What a nanobody needs to bind the DNA-binding protein APE_1087b

Which surface does the nanobody cover? It lies across helices of the archaeal DNA-binding protein APE_1087b and the loops between them, where greasy side chains sit among charged and polar ones. No binding result given here was measured in a laboratory: the structures and the outcomes alike are computed.

Target sequence: MSYEYDDELEEIRRRKMLELQRRLEEERRREEEQARLRAQKDAILRRLLTSKARERLANLRLVRPEIAEAAENAVIQLVQTGRITPPVDDDTLVQILLELDRSTRRDFEIRIKRK
Starting nanobody: QVQLQESGGGLVQAGGSLRLSCTVSGRTSSIYAMGWFRQAAGKGREFVAAMALLFESTYHTDSVKGRFTISKDSAKNTMYLQMNSLKPEDTAVYYCAHGRSVGGIDEPSGYINWGQGTQVTVSS

Predicted structure:
């Protein structure tokens, strides 16, 4: 009688363990793929950017990773389309960042008050 | 080193059109913005339109949106301001300028090289 309840509890525990193992393996696989893609992108960027520009991107990645990724993609695109010529120096990277993060809408109240 | 020359100004009736040109000579490295500003008699210099050169994004002050279009011809090192549906309040001396940064693209203090200006007069 009591061991039948213990068997049922063990079956539930086994099923939960298998589900957890499946989830952990899927997460590991996703993490490995992301690391590979990052390494490929870093290798491309190392050839496109000066060391000072790479340092700026590395620092930016620590605090604003979404902006850093947008800038990395923009560098690659601008080089691919011929808009800029490698190596991309730090000054050019700063201008890319400013344009990406730029809010260009003027404060309408400030403009009205300038009279 | 860098020289900017405006052309295309003149007298036009309200509702008319003009195209201003800004031709650049000399080295243009470290220039990331080109802008058009205007100055009416007795007033300060005000922003009209600009282009950020890396992505070629364009910016216009509200009073000229839909009427003025900024463009460039890189082969001729020339920037244009097409001005349509001109109004008497558009009367001013128009200046083209180069900036070293896209930050503050609508502020004259962000620009380092300026043309001599071309007069645009719109009669009612």
């Amino acid at each position: 009688m009591s061991y039948e309840y213990d068997d049922e509890l063990e079956e539930i525990r086994r099923r939960k363990m298998l589900e957890l193992q499946r989830r952990l393996e899927e997460e590991r696989r996703r993490e490995e793929e992301q690391a590979r893609l990052r390494a490929q992108k870093d290798a491309i960027l190392r050839r496109l950017l000066t060391s000072k520009a790479r340092e700026r991107l590395a620092n930016l990645r620590l605090v604003r990773p979404e902006i850093a990724e947008a800038a990395e993609n923009a560098v690659i695109q601008l080089v691919q389309t011929g808009r800029i010529t490698p190596p991309v120096d730090d000054d050019t990277l700063v201008q890319i960042l400013l344009e990406l993060d730029r809010s260009t809408r003027r404060d309408f109240e400030i403009r009205i008050k300038r009279k | 080193q860098v020289q900017l020359q405006e052309s295309g100004g003149g007298l036009v009736q309200a509702g008319g059109s003009l195209r201003l040109s800004c031709t650049v000579s000399g080295r243009t490295s470290s220039i990331y913005a080109m802008g058009w500003f205007r100055q009416a008699a007795g007033k300060g210099r005000e922003f009209v339109a600009a282009m950020a050169l890396l992505f070629e994004s364009t910016y216009h002050t509200d009073s000229v949106k839909g009427r003025f279009t900024i463009s460039k011809d890189s082969a001729k090192n020339t920037m244009y301001l097409q001005m349509n549906s001109l109004k008497p309040e558009d009367t001013a001396v128009y200046y083209c300028a180069h900036g070293r940064s896209v930050g503050g693209i609508d502020e004259p203090s962000g620009y380092i090289n300026w043309g001599q200006g071309t007069q645009v007069t719109v009669s009612s």

How does the starting nanobody hold on? Residues are numbered sequentially along each chain. In its second binding loop (CDR2), Phe55 rests on the target's Ala74, Leu78, Glu99 and Leu100, Leu54 touches Gln95 and Ile96, and Ser57 hydrogen-bonds to Glu99. Tyr32 in CDR1 covers the target's Gln95. In CDR3, Val102 lies against Leu98 and Glu99, and its backbone hydrogen-bonds to Gln95 and Arg102. Each design below changes the best design so far.

1. What happens when two contact residues change together, Tyr32 to Leu in CDR1 and Ser57 to His in CDR2? The pair is predicted to bind worse, so the starting nanobody remains the best design so far. Before the change, Tyr32 covers the target's Gln95 and Ser57 hydrogen-bonds to Glu99. The model does not settle on a reliable placement for the new design, so its contacts cannot be read. Losing the aromatic ring and enlarging the small serine are both possible causes, and this design cannot separate them.

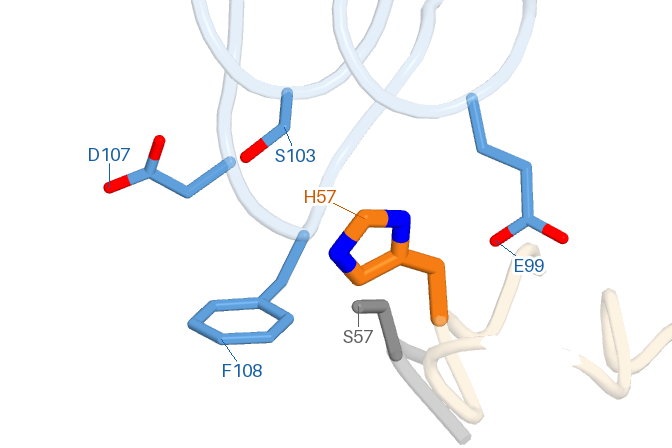
Close-up of Ser57 to His with the target's Glu99, Ser103, Asp107 and Phe108; the old side chain is gray, the new one orange and the target's residues blue. Here and below, any dashes link polar atoms that lie close in one sampled model; a bond that most other predictions lack is treated as absent in the text.

2. Does the neighboring CDR2 position, which has no steady contact with the target, respond to the mutation Leu53 to Lys? It does: the modelled interaction gets stronger, and this becomes the best design so far. The backbone of Lys53 now hydrogen-bonds to the target's Arg83, and Ser101 in CDR3 gains a hydrogen bond to Gln95. The lysine side chain itself makes no listed contact. Perhaps a charged side chain simply suits this uncovered spot better than a greasy one.

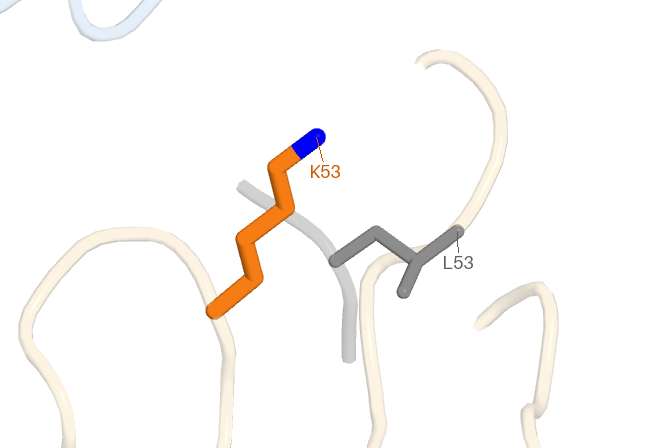
Close-up of Leu53 to Lys; no target residue is close enough to be drawn.

3. Phe55 sits in CDR2 against the greasiest part of the target's surface, so what does the smaller Phe55 to Leu do? The calculation favors it by a large margin, and the design is carried forward as the new best. Curiously, Leu55 keeps the same partners as Phe55, namely Ala74, Leu78, Glu99 and Leu100, along with a backbone hydrogen bond to Glu99. Nearby, Leu54 even gives up its contact with Gln95. The contacts therefore don't explain the gain; a smaller greasy side chain may just fit better here.

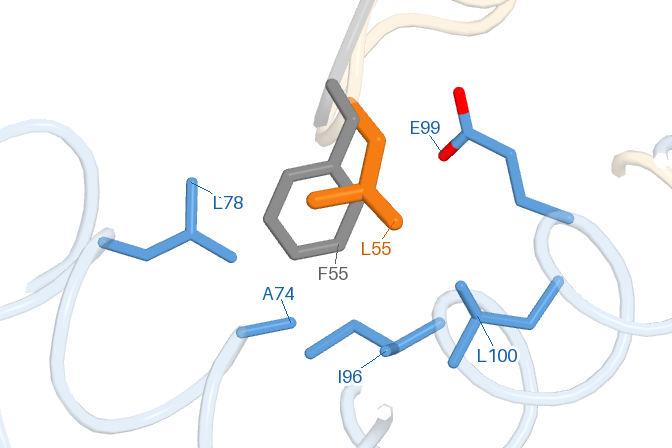
Close-up of Phe55 to Leu, the old binder laid onto the new pose, with the target's Ala74, Leu78, Ile96, Glu99 and Leu100.

4. Can a polar side chain serve at the CDR3 position that touches the target's Leu98 and Glu99, as in Val102 to Gln? This mutation is expected to give a much weaker binder, and the best design so far is unchanged. Val102 also hydrogen-bonds to Gln95 through its backbone, but Gln102 keeps no steady contact at all. The whole nanobody shifts, and the backbones of Glu56 and Ser57 lose their hydrogen bonds to Glu99. A likely reason is that polar glutamine is a poor substitute for greasy valine beside Leu98.

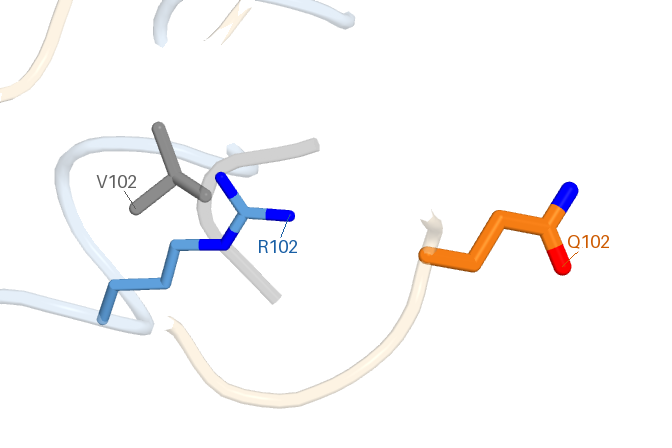
Close-up of Val102 to Gln, the old binder laid onto the new pose, with the target's Arg102.

5. What if the charge is reversed at the edge of CDR3, with Arg100 to Glu? Predicted binding is essentially unchanged, so the mutation is not carried forward. Arg100 only grazes the target's Gln95, and Glu100 does the same. With so little contact on either side of the swap, the charge at this position probably matters little.

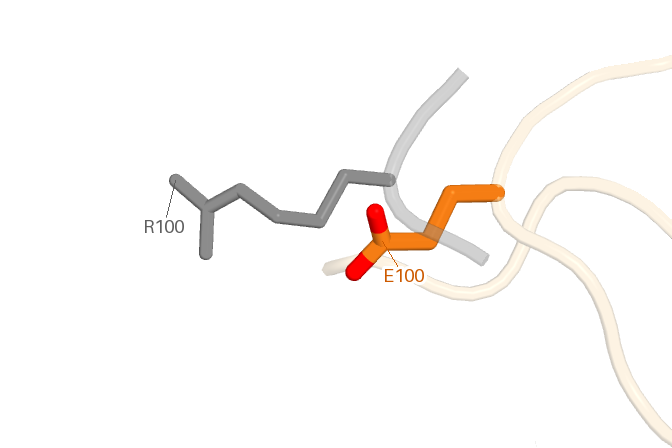
Close-up of Arg100 to Glu; no target residue is close enough to be drawn.

6. How does a negative charge fare at the CDR3 valine, in the mutation Val102 to Glu? The calculation strongly disfavors it, and the best design so far stays in place. Val102 loses its contacts with the target's Leu98 and Glu99 and its backbone hydrogen bond to Gln95. The nanobody moves, leaving Glu102 with only a slight touch on Arg114. Hydrogen bonds from the backbones of Glu56 and Ser57 to Glu99 disappear too. Glutamate is both polar and negatively charged, which plausibly suits neither Leu98 nor Glu99.

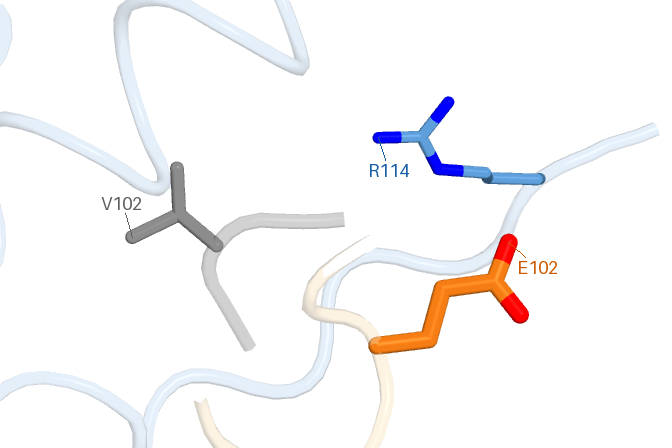
Close-up of Val102 to Glu, the old binder laid onto the new pose, with the target's Arg114.

7. Do two larger greasy side chains help, with Leu55 to Phe in CDR2 and Val102 to Ile in CDR3? Together they are predicted to weaken binding greatly, and the design is set aside. Phe55 touches the same target residues as Leu55, and Ile102 keeps the contacts of Val102 while adding Arg102. Yet Ser57 loses its hydrogen bonds to Glu99, and so does the backbone of Glu56. Extra size may disturb the neighboring loop. The return of phenylalanine fits the earlier preference for leucine, but the share due to isoleucine is unknown.

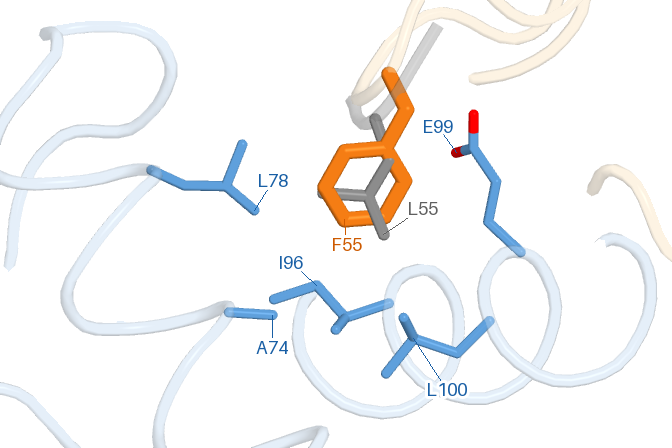
Close-up of Leu55 to Phe with the target's Ala74, Leu78, Ile96, Glu99 and Leu100.

8. What becomes of CDR2 when Leu55 to Glu is paired with Thr58 to Ser? The pair is expected to be a far weaker binder, and the best design so far does not change. Leu55 has been resting on the target's Ala74, Leu78, Glu99 and Leu100, while Thr58 has no steady contact. No trustworthy placement emerges for the new design. A negative charge set among greasy residues and close to Glu99 is a reasonable suspect, though the serine was not tested alone.

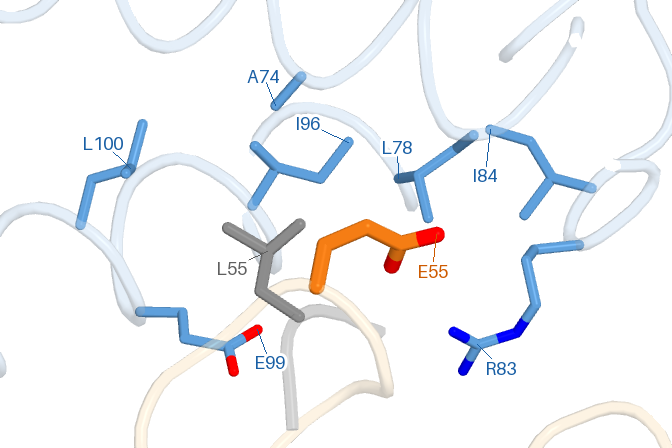
Close-up of Leu55 to Glu, the variant laid onto the earlier design's pose, with the target's Ala74, Leu78, Arg83, Ile84, Ile96, Glu99 and Leu100.

9. Ala52 is a small CDR2 residue lying against the target's Glu99; can it become proline, Ala52 to Pro? The modelled interaction gets much weaker, and alanine is kept. The new design has no dependable placement, so it is unclear which contacts survive. Proline is bulkier and more rigid than alanine, which may be more than this tight spot in the loop allows.

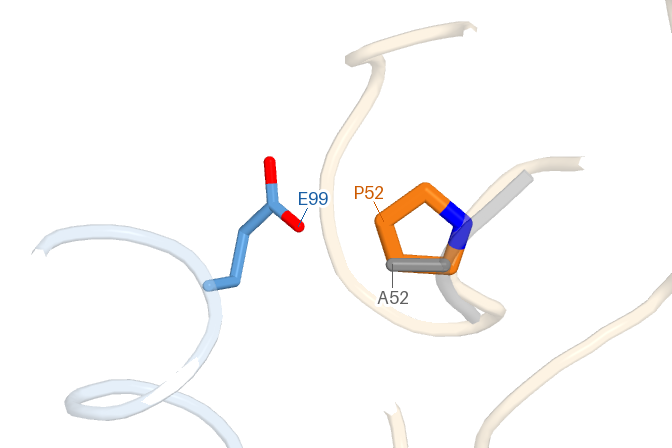
Close-up of Ala52 to Pro with the target's Glu99.

10. How do the two adjacent CDR2 leucines respond to Leu54 to Gly together with Leu55 to Ile? The calculation disfavors the pair heavily, so both leucines stay. Leu54 touches the target's Ile96 and hydrogen-bonds to Arg83 through its backbone, while Leu55 covers Ala74, Leu78, Glu99 and Leu100. The model is unsure where the changed nanobody sits. Glycine has no side chain to offer Ile96, which may account for part of the loss, but the effect of isoleucine cannot be told apart.

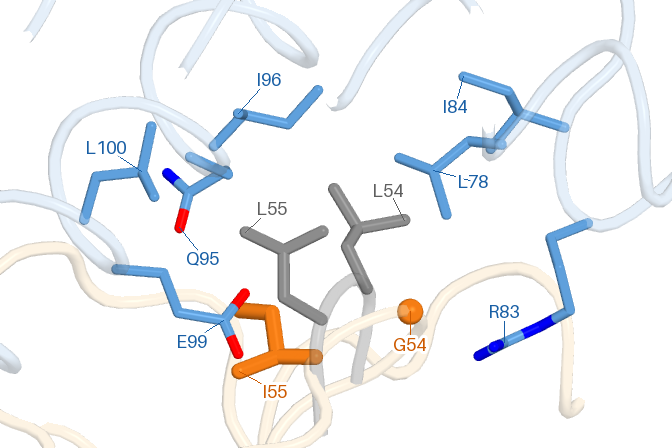
Close-up of Leu54 to Gly and Leu55 to Ile, the variant laid onto the earlier design's pose, with the target's Leu78, Arg83, Ile84, Gln95, Ile96, Glu99 and Leu100.

11. Would a long, positive side chain beside the target's Glu99 be useful, in Ser57 to Arg combined with Arg100 to Tyr in CDR3? This design is predicted to bind much worse, and it is not carried forward. Ser57 hydrogen-bonds to Glu99 through both its side chain and its backbone, whereas Arg100 only brushes Gln95. The new contacts cannot be read with confidence. Arginine's bulk could outweigh its attraction to Glu99, but the tyrosine may contribute as well.

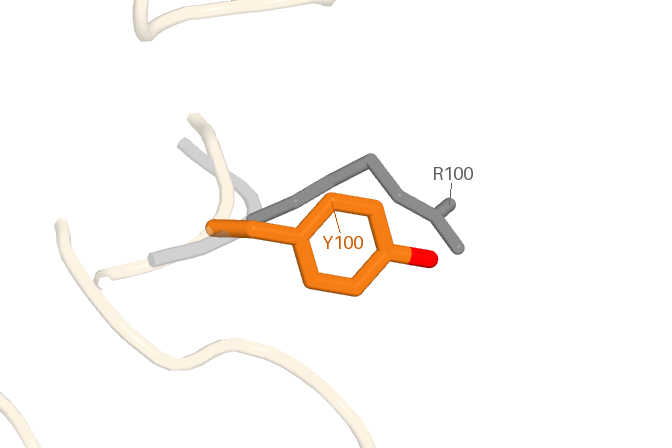
Close-up of Arg100 to Tyr, the variant laid onto the earlier design's pose; no target residue is close enough to be drawn.

12. What does the CDR1 tyrosine contribute by itself, judged by Tyr32 to Ser? A great deal, it seems: the serine design is expected to be a much weaker binder, and Tyr32 is retained. The tyrosine lies over the target's Gln95, while Ser32 makes only faint contact with Gln95 and Glu99. The nanobody shifts, Leu54 leaves Ile96, and Leu55 leaves Ala74. Serine is small and lacks an aromatic ring, so it probably cannot cover this area.

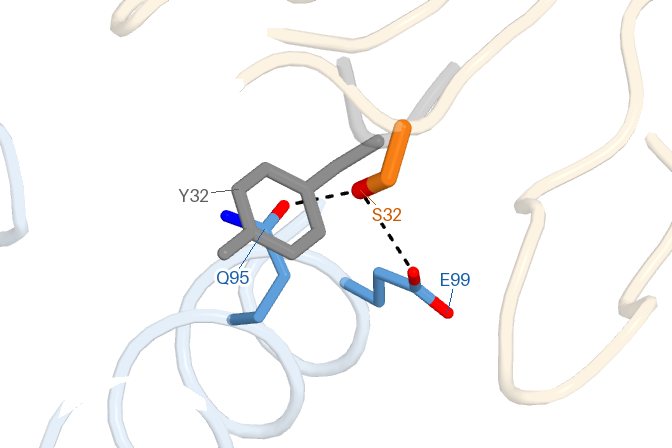
Close-up of Tyr32 to Ser, the old binder laid onto the new pose, with the target's Gln95 and Glu99.

13. And what does Leu54 contribute when it alone is changed, Leu54 to Ser? Predicted binding falls sharply, so the leucine remains in the best design so far. In CDR2, Leu54 touches the target's Ile96 and its backbone hydrogen-bonds to Arg83. Ser54 leaves the model without a reliable placement. Serine is smaller and more polar, and so a likely mismatch for greasy Ile96.

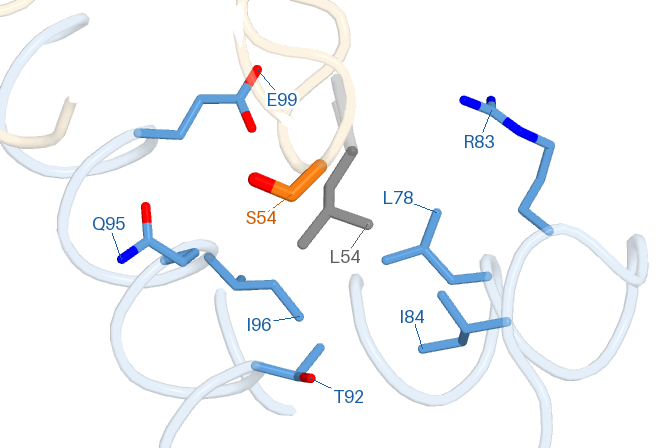
Close-up of Leu54 to Ser, the variant laid onto the earlier design's pose, with the target's Leu78, Arg83, Ile84, Thr92, Gln95, Ile96 and Glu99.

14. Can a negative charge in CDR3 pair with the target's Arg102, through Ile105 to Glu? The pairing forms, yet the calculation disfavors the design by a wide margin and Ile105 stays. Glu105 still lies against Arg102 and adds a salt bridge to it. The only listed loss is the contact between Leu55 and Ala74, which hardly accounts for so large a drop. The contacts leave this result mostly unexplained.

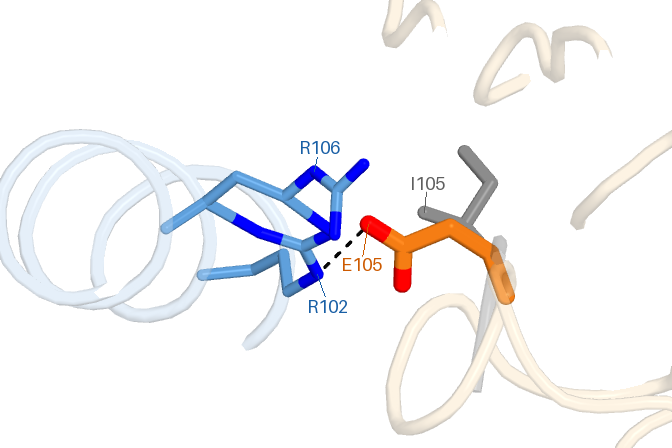
Close-up of Ile105 to Glu with the target's Arg102 and Arg106.

15. How much of the leucine side chain does the CDR2 position need, as tested by Leu55 to Ala? Trimming it is predicted to weaken binding greatly, so Leu55 is kept. It covers the target's Ala74, Leu78, Glu99 and Leu100, and its backbone hydrogen-bonds to Glu99. With alanine, the model finds no placement it can trust. Alanine is greasy but short, and probably fills too little of this patch.

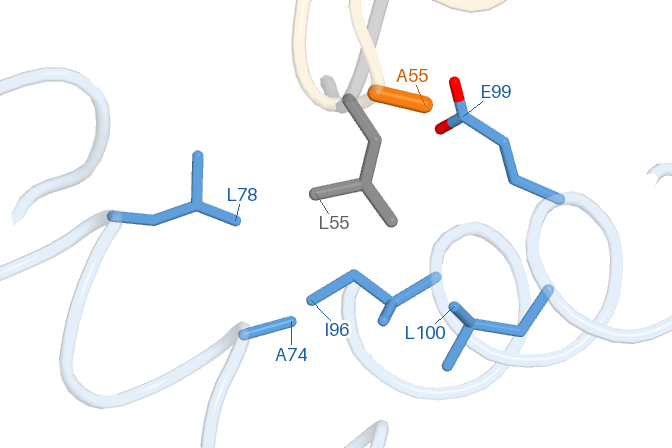
Close-up of Leu55 to Ala, the variant laid onto the earlier design's pose, with the target's Ala74, Leu78, Ile96, Glu99 and Leu100.

16. What follows from two changes toward greasier residues, Tyr32 to Phe in CDR1 and Asp106 to Leu in CDR3? The pair is predicted to strengthen binding, and it becomes the best design so far. Phe32 keeps Gln95 and adds Thr92, while Leu106 rests on Thr104, where Asp106 only skims Arg102. Tyr59 also reaches Thr104, the backbone of Thr58 hydrogen-bonds to Arg102, and Ser101 hydrogen-bonds to Glu109. Val102 loses its contact with Glu99. Greasier side chains may cover this surface better, but the credit cannot be divided between the two.

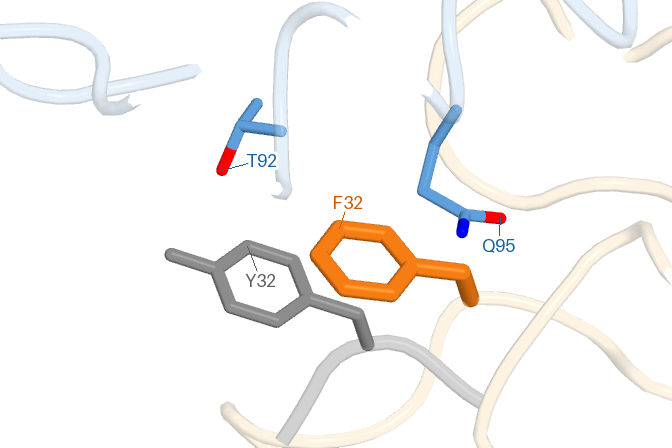
Close-up of Tyr32 to Phe with the target's Thr92 and Gln95.

17. With phenylalanine now in CDR1, what does removing its side chain do, in Phe32 to Gly? The modelled interaction becomes far weaker, and Phe32 is kept. Gly32 has no steady contact where Phe32 touches the target's Thr92 and Gln95. Other contacts go as well: Ser57 no longer rests on Glu99, the backbone of Thr58 loses Arg102, and Ser101 loses Glu109. The simplest reading is that glycine leaves the area under the ring uncovered.

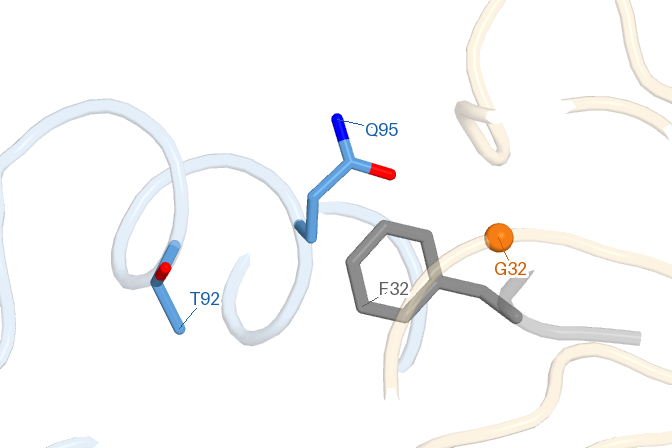
Close-up of Phe32 to Gly with the target's Thr92 and Gln95.

18. What if a charge is removed from CDR2 and bulk is added to CDR3, with Glu56 to Gln and Gly103 to Leu? The two together are expected to bind much worse, and neither is carried forward. Glu56 forms a salt bridge with the target's Arg83; Gln56 keeps only the backbone hydrogen bond to Glu99. Leu103 does gain contacts with Leu98 and Glu109, but the backbones of Lys53 and Thr58 lose their hydrogen bonds, and Tyr59 leaves Thr104. Neutral glutamine cannot replace the salt bridge, though the added leucine may be equally at fault.

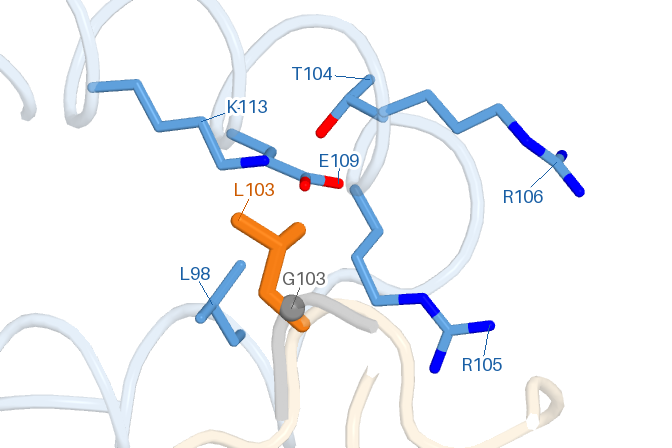
Close-up of Gly103 to Leu with the target's Leu98, Thr104, Arg105, Arg106, Glu109 and Lys113.

Which design stands at the end? The overall best carries Tyr32 to Phe, Leu53 to Lys, Phe55 to Leu and Asp106 to Leu, and is predicted to bind far better than the starting nanobody.

Final nanobody: QVQLQESGGGLVQAGGSLRLSCTVSGRTSSIFAMGWFRQAAGKGREFVAAMAKLLESTYHTDSVKGRFTISKDSAKNTMYLQMNSLKPEDTAVYYCAHGRSVGGILEPSGYINWGQGTQVTVSS

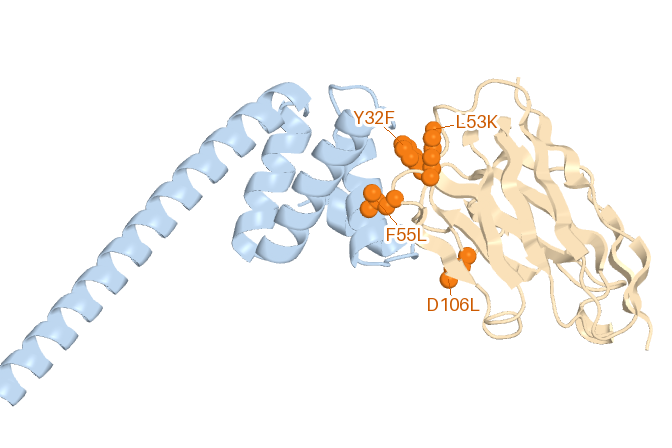
The whole final complex, with the target pale blue, the binder pale orange and the side chains that differ from the start shown as orange spheres.

What does this target want from a binder? At position 32 the predictions favor an aromatic side chain over the target's Thr92 and Gln95; serine and glycine do badly there, and phenylalanine's edge over tyrosine was seen only alongside Asp106 to Leu. Position 55 wants a greasy side chain of middling size against Leu78 and Leu100: leucine is favored over both phenylalanine and alanine, and glutamate fails in a pair. Leu54 is best left greasy beside Ile96, as is Val102 beside Leu98, where glutamine and glutamate are both strongly disfavored.

Small residues appear to suit positions 52 and 57 near Glu99, although both changes at Ser57 came with a partner. Ile105 is better left alone, since even a new salt bridge doesn't rescue its replacement by glutamate. Keeping Glu56 opposite Arg83 looks sensible but is not proven separately. Lysine is favored at position 53, while position 100 tolerates a reversed charge. What the predictions advise against, above all, is placing polar or charged side chains in the greasy contacts, or trimming the side chains that fill them.